How does a binder grip a surface where greasy and charged side chains sit side by side? The target is a DUF982 domain-containing protein from Labrys, and its mostly helical site mixes leucines with asparagines, acids and arginine. A partner has to cover the nonpolar parts without stranding the polar ones.

Target sequence: MHVHIWSSPVRLKNGAGQPRIIATTEEAANFLLLNWPIETGEKFVEARRACLDVVNGIRPPDDARQAFIDACEEAGLSVVS

Starting nanobody: QVQLQESGGGLVQAGGSLRLSCAAAGRTSSIILMGWFRQAPGKEREFVGTMWKKTSAIYYADSVKGRFIISRDNAKNTVYLQMNSLKPEDTAVYYCAAVAYTGGRGDVSKYWGQGTQVTVSS

Nothing here is assayed: every structure and every effect on binding is a model's prediction. Residues are numbered sequentially along each chain, not by an antibody scheme.

At the start, the nanobody's Leu33, Phe37, Val99 and Lys110 gather around target Leu34. Of its three binding loops, CDR1 to CDR3, the second lies along target Glu26, Glu27 and Asn30, and the third reaches target Arg49, Asp53 and Asn56. Each variant is made from the running best and compared with it. Replacements always refer to the binder.

What does phenylalanine in place of Trp52, in CDR2, do?

Result: The predicted effect is neutral, and Trp52 stays. Tryptophan hydrogen-bonds to target Asn30 and touches Glu26, Ala29, Leu33, Leu52 and Val55. The smaller ring, lacking an NH, only rests on Glu26, Ala29 and Asn30. New packing by binder Lys54 and Tyr101 may make up the difference.

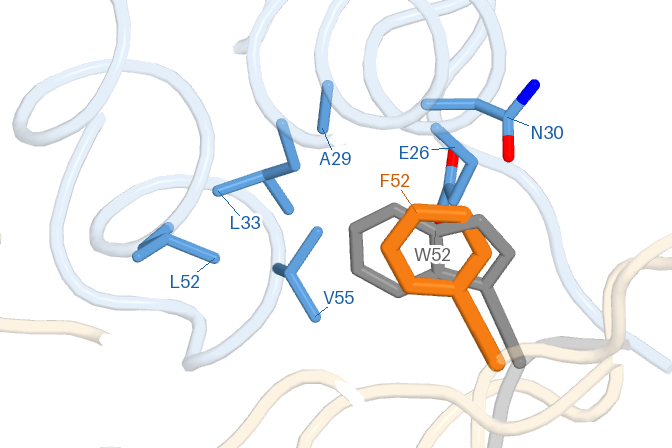
Phenylalanine (orange, new) in place of Trp52 (gray, old), with target Glu26, Ala29, Asn30, Leu33, Leu52 and Val55 in blue. In every panel, a dashed line is a polar contact in that particular model; the text follows the consensus of the predictions, so the two can differ.

What about tyrosine in place of Gly106, in CDR3?

Result: The predicted effect is positive, and this becomes the running best. Glycine only grazes target Arg48 and Leu52, whereas tyrosine lies against Arg49 and Asp53 and hydrogen-bonds to the latter. A broad ring with a polar tip seems to suit this charged stretch, outweighing packing lost elsewhere on target Leu52 and Val55.

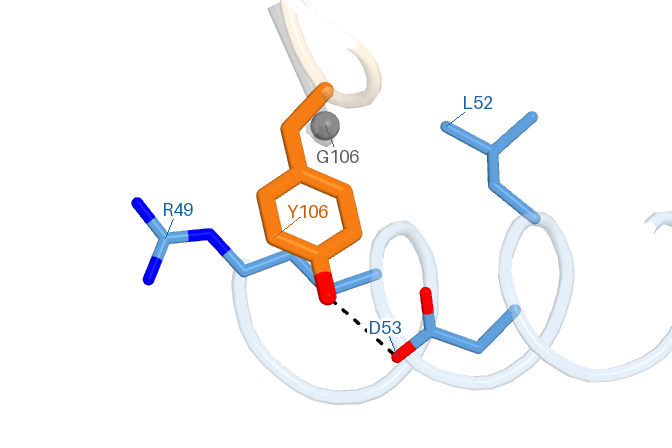
Tyrosine in place of Gly106, beside target Arg49, Leu52 and Asp53.

What follows from phenylalanine in place of Leu33 in CDR1, serine and glycine in place of Thr55 and Ser56 in CDR2, and arginine in place of Lys110 in CDR3?

Result: Together they have a positive predicted effect, and all four are carried forward. Phe33 covers target Leu33 as well as Leu34, and Tyr106 gains target Leu52. Ser55 and Gly56 only brush the target. Arg110 keeps the lysine's packing on target Leu34 and its salt bridge to Glu39. No single replacement can be credited.

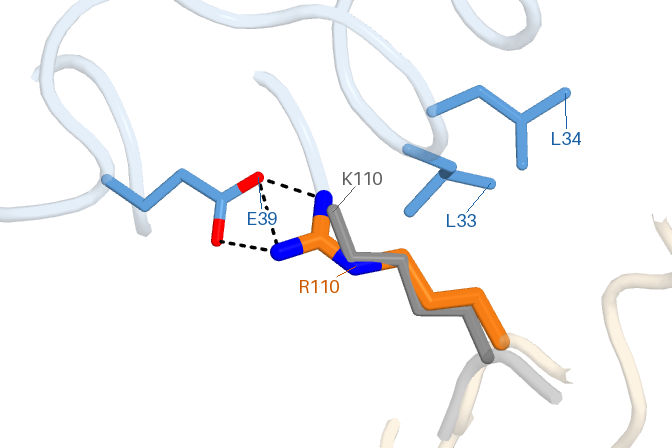
Arginine in place of Lys110, with target Leu33, Leu34 and Glu39.

How does aspartate in place of Ser29, in CDR1, fare?

Result: The predicted effect is negligible, so the running best stands. Neither side chain makes steady contact with the target, and the added charge presumably faces solvent.

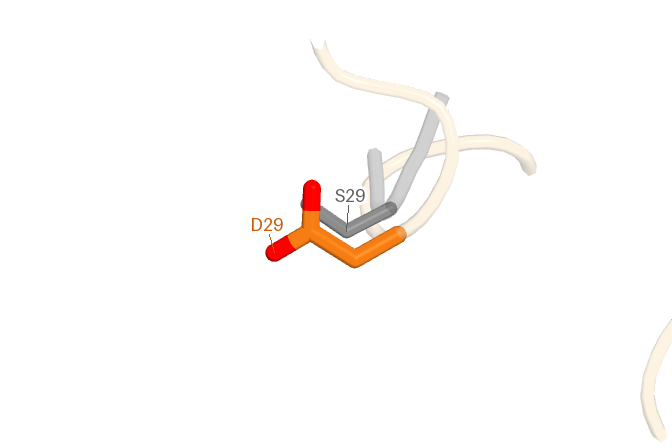
Aspartate in place of Ser29, with no target residue close enough to draw.

What happens with lysine in place of Ile32, in CDR1, and histidine in place of Tyr59, in CDR2?

Result: The pair has a large negative predicted effect and is dropped. Histidine keeps the tyrosine's contact with target Glu27, but loses Glu26 and the hydrogen bond to Thr24. Position 32 trades a glancing touch on target Leu52 for one on Asn56. A charge there might disturb the loop, but the contacts cannot apportion the loss.

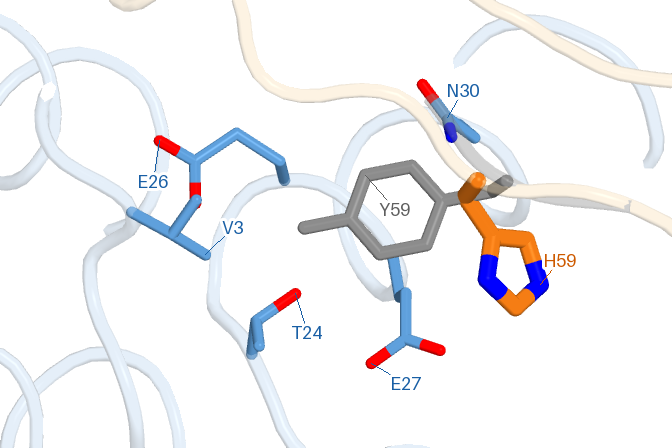
Histidine in place of Tyr59, among target Val3, Thr24, Glu26, Glu27 and Asn30.

What of threonine in place of Ser55, phenylalanine in place of Tyr101 in CDR3, glycine in place of Tyr106 and lysine in place of Arg110?

Result: The predicted effect is strongly negative, and none is kept. Thr55 touches target Val3, and Phe101, without a hydroxyl, exchanges a hydrogen bond to target Asn56 for packing on Leu52. Gly106 gives up target Arg49 and Asp53, while Lys110 bonds to the backbone of target Leu33 but leaves Leu34 and Glu39. CDR3 thus loses several holds at once.

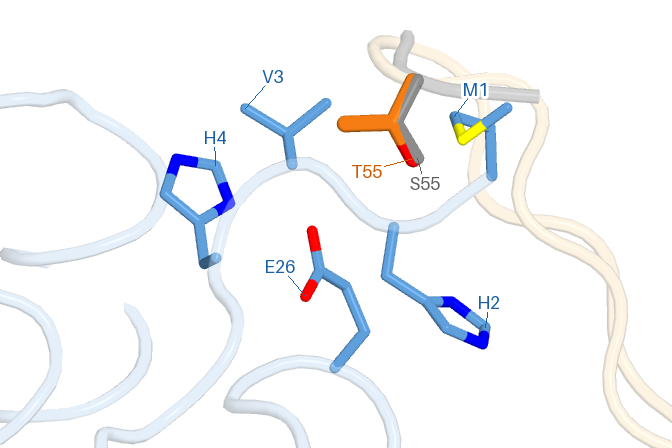
Threonine in place of Ser55, near target Met1, His2, Val3, His4 and Glu26.

How about isoleucine in place of Phe33, asparagine in place of Ser55, leucine in place of Tyr101 and glutamine in place of Tyr106?

Result: This set is discarded, its predicted effect large and negative. Ile33 only skims the target leucines, Leu101 has no steady partner, and Gln106 hardly reaches target Arg49. Asn55 gains hydrogen bonds to target Glu26 and the His2 backbone, apparently too little to offset the loss of three aromatic rings.

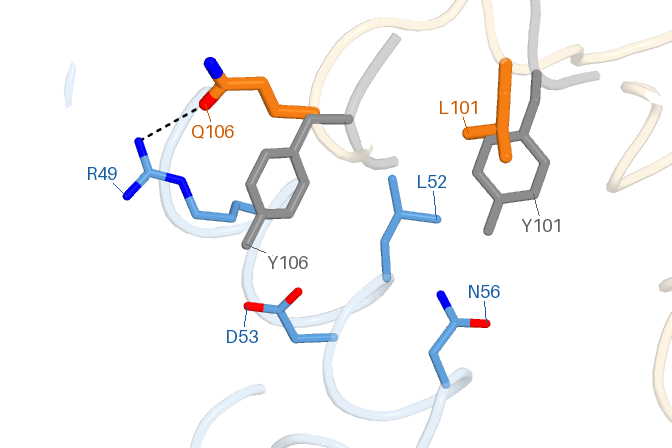
Glutamine in place of Tyr106 and leucine in place of Tyr101, with target Arg49, Leu52, Asp53 and Asn56.

What comes of lysine in place of Tyr59 with asparagine in place of Tyr106?

Result: A negative effect is predicted, so both tyrosines stay. Lys59 forms a salt bridge with target Glu27 but lets go of Thr24 and Glu26. The short Asn106 keeps only target Arg49, and binder Arg110 loses its bridge to target Glu39. One new ion pair does not seem to repay these losses.

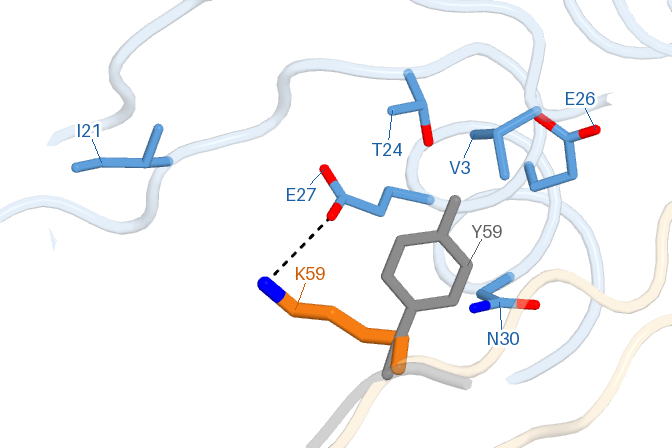
Lysine in place of Tyr59, with target Val3, Ile21, Thr24, Glu26, Glu27 and Asn30.

What do threonine in place of Ser55 and phenylalanine in place of Tyr101 do as a pair?

Result: Their predicted effect is negative, and they are not kept. Thr55 settles against target His2, and Phe101 again trades the bond to target Asn56 for contact with Leu52. The missing hydroxyl is a plausible cause, though not an isolated one. The earlier, steeper fall with this pair suggests that reverting positions 106 and 110 adds a further cost.

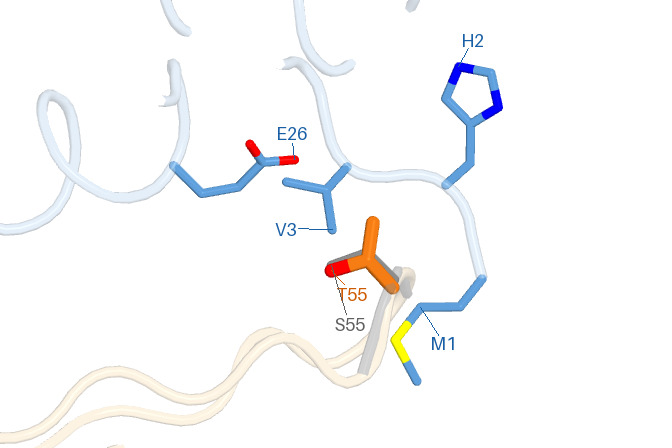
Threonine in place of Ser55, beside target Met1, His2, Val3 and Glu26.

And isoleucine in place of Tyr59 with arginine in place of Tyr106?

Result: The predicted effect is negative, leaving the running best as it is. Ile59 still contacts target Glu26 and Glu27 but cannot hydrogen-bond to Thr24. Arg106 pairs with target Asp53, yet it leaves Leu52 and brings its positive charge close to Arg49. The binder's salt bridge to target Glu39 also goes.

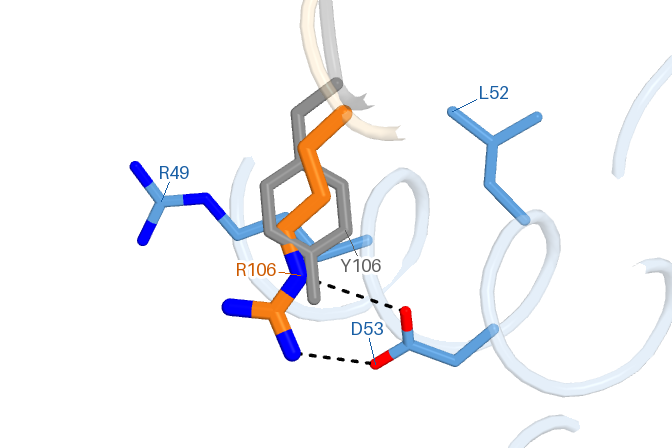
Arginine in place of Tyr106, facing target Arg49, Leu52 and Asp53.

How does lysine in place of Gly56 fare alongside arginine in place of Tyr106?

Result: The variant is set aside with a negative predicted effect. Lys56 finds no steady partner. Arg106 again bridges to target Asp53 while crowding Arg49, and the bridge to Glu39 is again lost. With this arginine common to two setbacks, a neutral ring probably serves adjacent opposite charges better than a cation does.

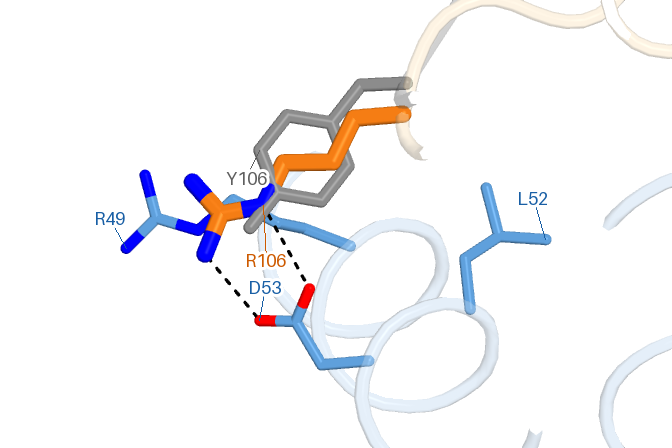
Arginine in place of Tyr106 in this variant, with target Arg49, Leu52 and Asp53.

What does tryptophan in place of Phe33 bring?

Result: It brings a large negative predicted effect, and Phe33 stays. The bigger ring keeps target Leu33 and Leu34 and adds Ala29, but binder Tyr106 and Val108 both come off target Leu52. The extra bulk may wedge CDR3 away, so a local gain in contact can cost more elsewhere.

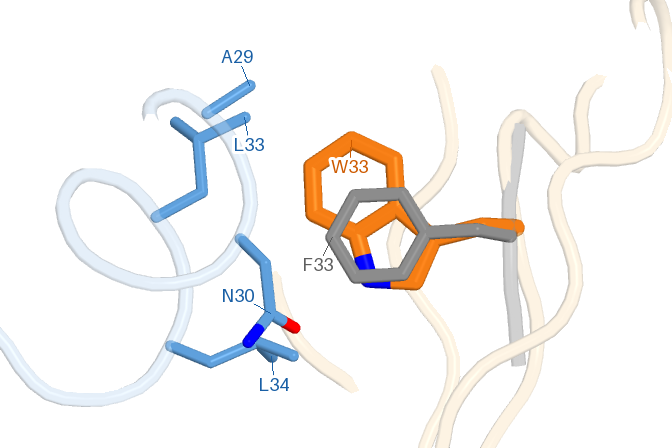
Tryptophan in place of Phe33, against target Ala29, Asn30, Leu33 and Leu34.

What about valine in place of Lys54, in CDR2?

Result: The predicted effect is essentially nil, and the lysine remains. It only brushes target Met1 and Val55, and valine makes no lasting contact, so little appears to depend on this side chain.

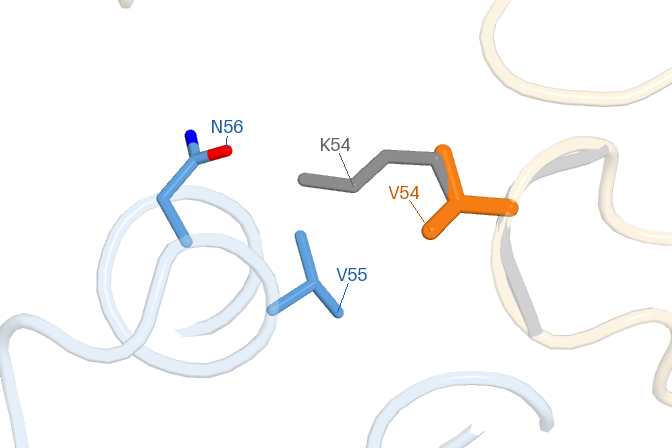
Valine in place of Lys54, near target Val55 and Asn56.

What happens with leucine in place of Phe33?

Result: The predicted effect is neutral, and the running best keeps Phe33. Leucine holds target Leu34 but not Leu33, while binder Ser55 gains target His2. Either nonpolar side chain seems to fit, which suggests that phenylalanine alone does not explain the earlier gain from four replacements.

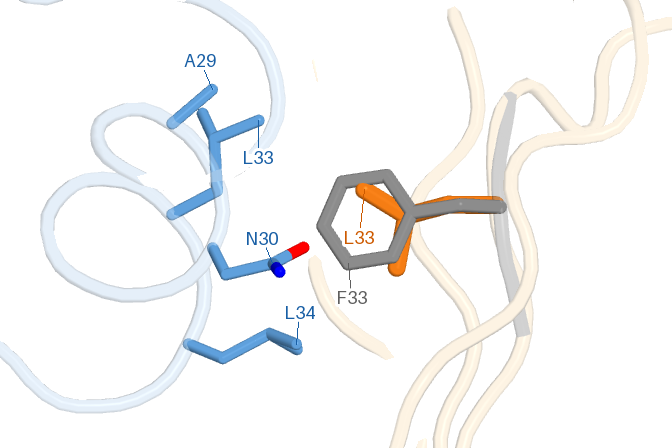
Leucine in place of Phe33, with target Ala29, Asn30, Leu33 and Leu34.

What follows from aspartate in place of Ser29 with asparagine in place of Tyr59?

Result: The predicted effect is positive, and both enter the running best. Asp29 still touches nothing and was neutral alone, which points to Asn59. Its amide hydrogen-bonds to target Glu27, whereas tyrosine bonded to Thr24. Binder Ser55 and Ala57 now engage target Glu26, and Arg110 bonds to the target Leu33 backbone. A compact, neutral donor may let CDR2 sit more snugly against the acids.

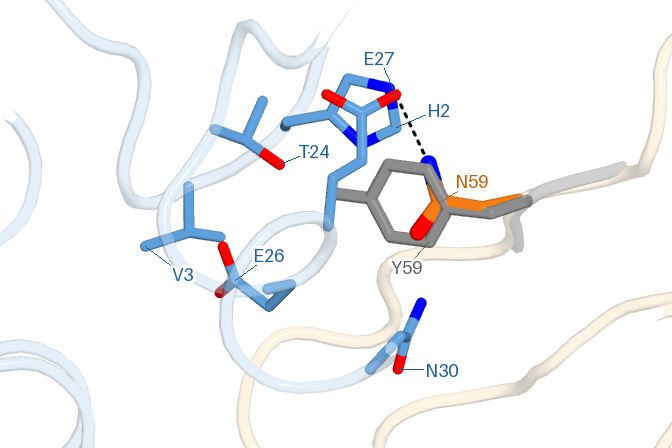
Asparagine in place of Tyr59, among target His2, Val3, Thr24, Glu26, Glu27 and Asn30.

How do tyrosine in place of Phe33 and aspartate in place of Tyr106 fare?

Result: Their predicted effect is strongly negative, and neither is kept. No reliable bound arrangement emerges, so new contacts cannot be read. A hydroxyl against the target's leucines and an acid near target Asp53 are both plausible liabilities.

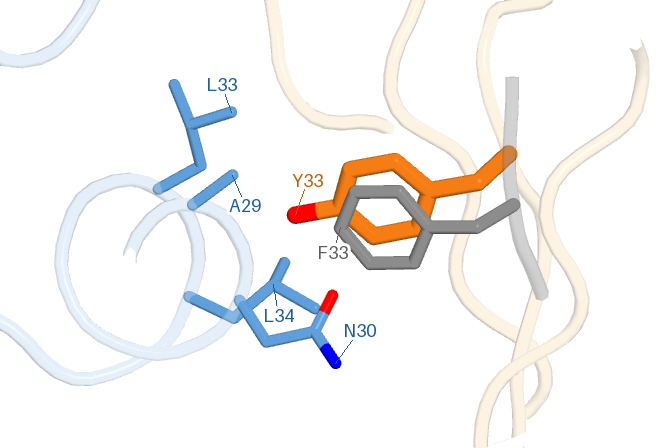
Tyrosine in place of Phe33, with target Ala29, Asn30, Leu33 and Leu34.

What of glycine in place of Lys54, histidine in place of Asn59, and threonine in place of both Val99 and Arg110 in CDR3?

Result: The predicted effect is negative, and the running best holds. Gly54, like the lysine, makes little contact. His59 touches target Glu26 and Glu27 but lacks the hydrogen bond. The more polar Thr99 loosens from target Leu33 and Leu34, and Thr110 keeps Leu34 while losing Glu39 and the backbone bond. Any of these losses could contribute.

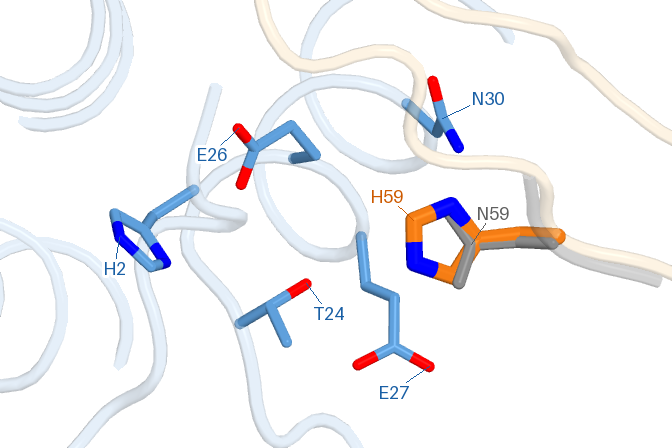
Histidine in place of Asn59, near target His2, Thr24, Glu26, Glu27 and Asn30.

What does histidine in place of Phe33 do?

Result: The predicted effect is large and negative, so Phe33 remains. The binder has no dependable placement on the target. Since leucine is tolerated here, the likely trouble is the polarity of histidine's ring against target Leu33 and Leu34, rather than its smaller size.

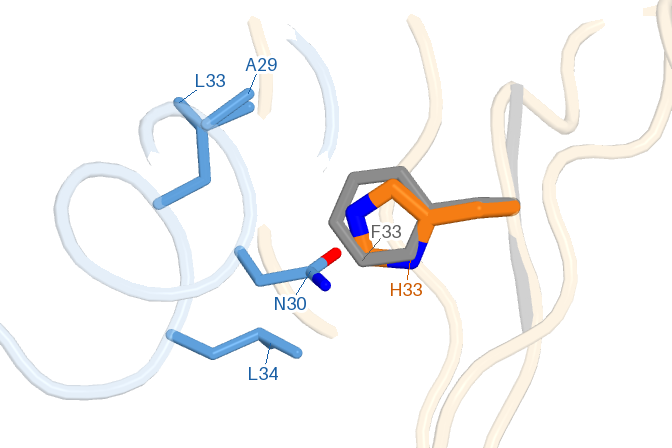
Histidine in place of Phe33, laid onto the earlier design's pose, with target Ala29, Asn30, Leu33 and Leu34.

What comes of alanine in place of Tyr101, tyrosine in place of Arg105, threonine in place of Val108 and serine in place of Arg110, all in CDR3?

Result: The set has a strongly negative predicted effect and is dropped. Tyr105 hydrogen-bonds to target Asp53 and Asn56, where arginine made only light contact. But Ala101 loses target Asn56, Thr108 slackens on Leu52, and Ser110 gives up Glu39 and its hold on Leu33 and Leu34. These losses seem to outweigh both the new bonds and some added packing on target Asn30 and Leu34.

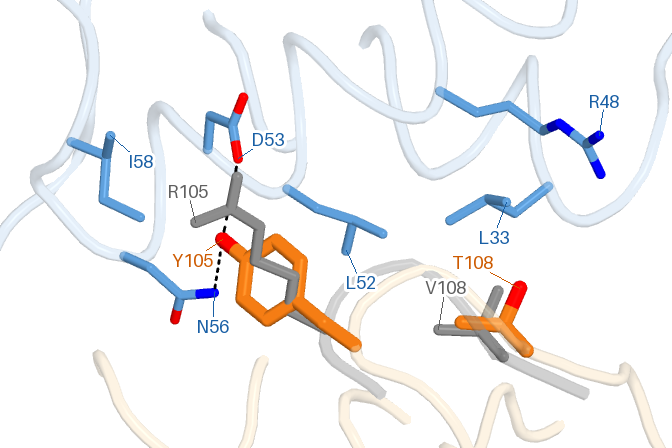
Tyrosine in place of Arg105 and threonine in place of Val108, with target Leu33, Arg48, Leu52, Asp53, Asn56 and Ile58.

The overall best carries Asp29, Phe33, Ser55, Gly56, Asn59, Tyr106 and Arg110. Its modelled interface is confident, and the predicted effect relative to the start is large and positive.

Final nanobody: QVQLQESGGGLVQAGGSLRLSCAAAGRTDSIIFMGWFRQAPGKEREFVGTMWKKSGAINYADSVKGRFIISRDNAKNTVYLQMNSLKPEDTAVYYCAAVAYTGGRYDVSRYWGQGTQVTVSS

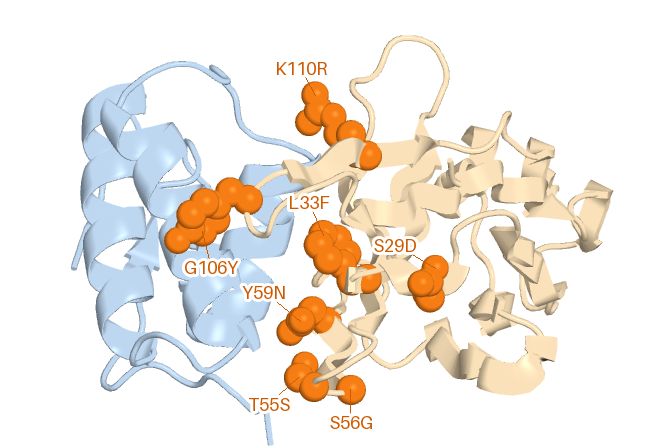
The final complex, with the target pale blue, the binder pale orange and side chains that differ from the start as orange spheres.

What, then, does this target want? The predictions favor a nonpolar cover for its Leu33 and Leu34, supplied by binder Phe37, Val99 and either phenylalanine or leucine at 33. They favor tyrosine at binder 106, spanning target Arg49, Leu52 and Asp53, with binder Val108 also on Leu52. Around these, the best design uses neutral hydrogen-bonding groups: Asn59 for target Glu27, Ser55 for Glu26, Thr50 and Trp52 for Asn30, and Tyr101 for Asn56. Binder Arg110 links the leucine patch to target Glu39. The cases for Tyr101 and Arg110 rest on grouped replacements, while binder 29, 52 and 54 each tolerate the one substitute tested alone.

The predictions argue against an oversized or polar ring at binder 33, a charged or small side chain at 106, and trimming several CDR3 contacts at once. They give little reason to add a salt bridge at the price of existing packing.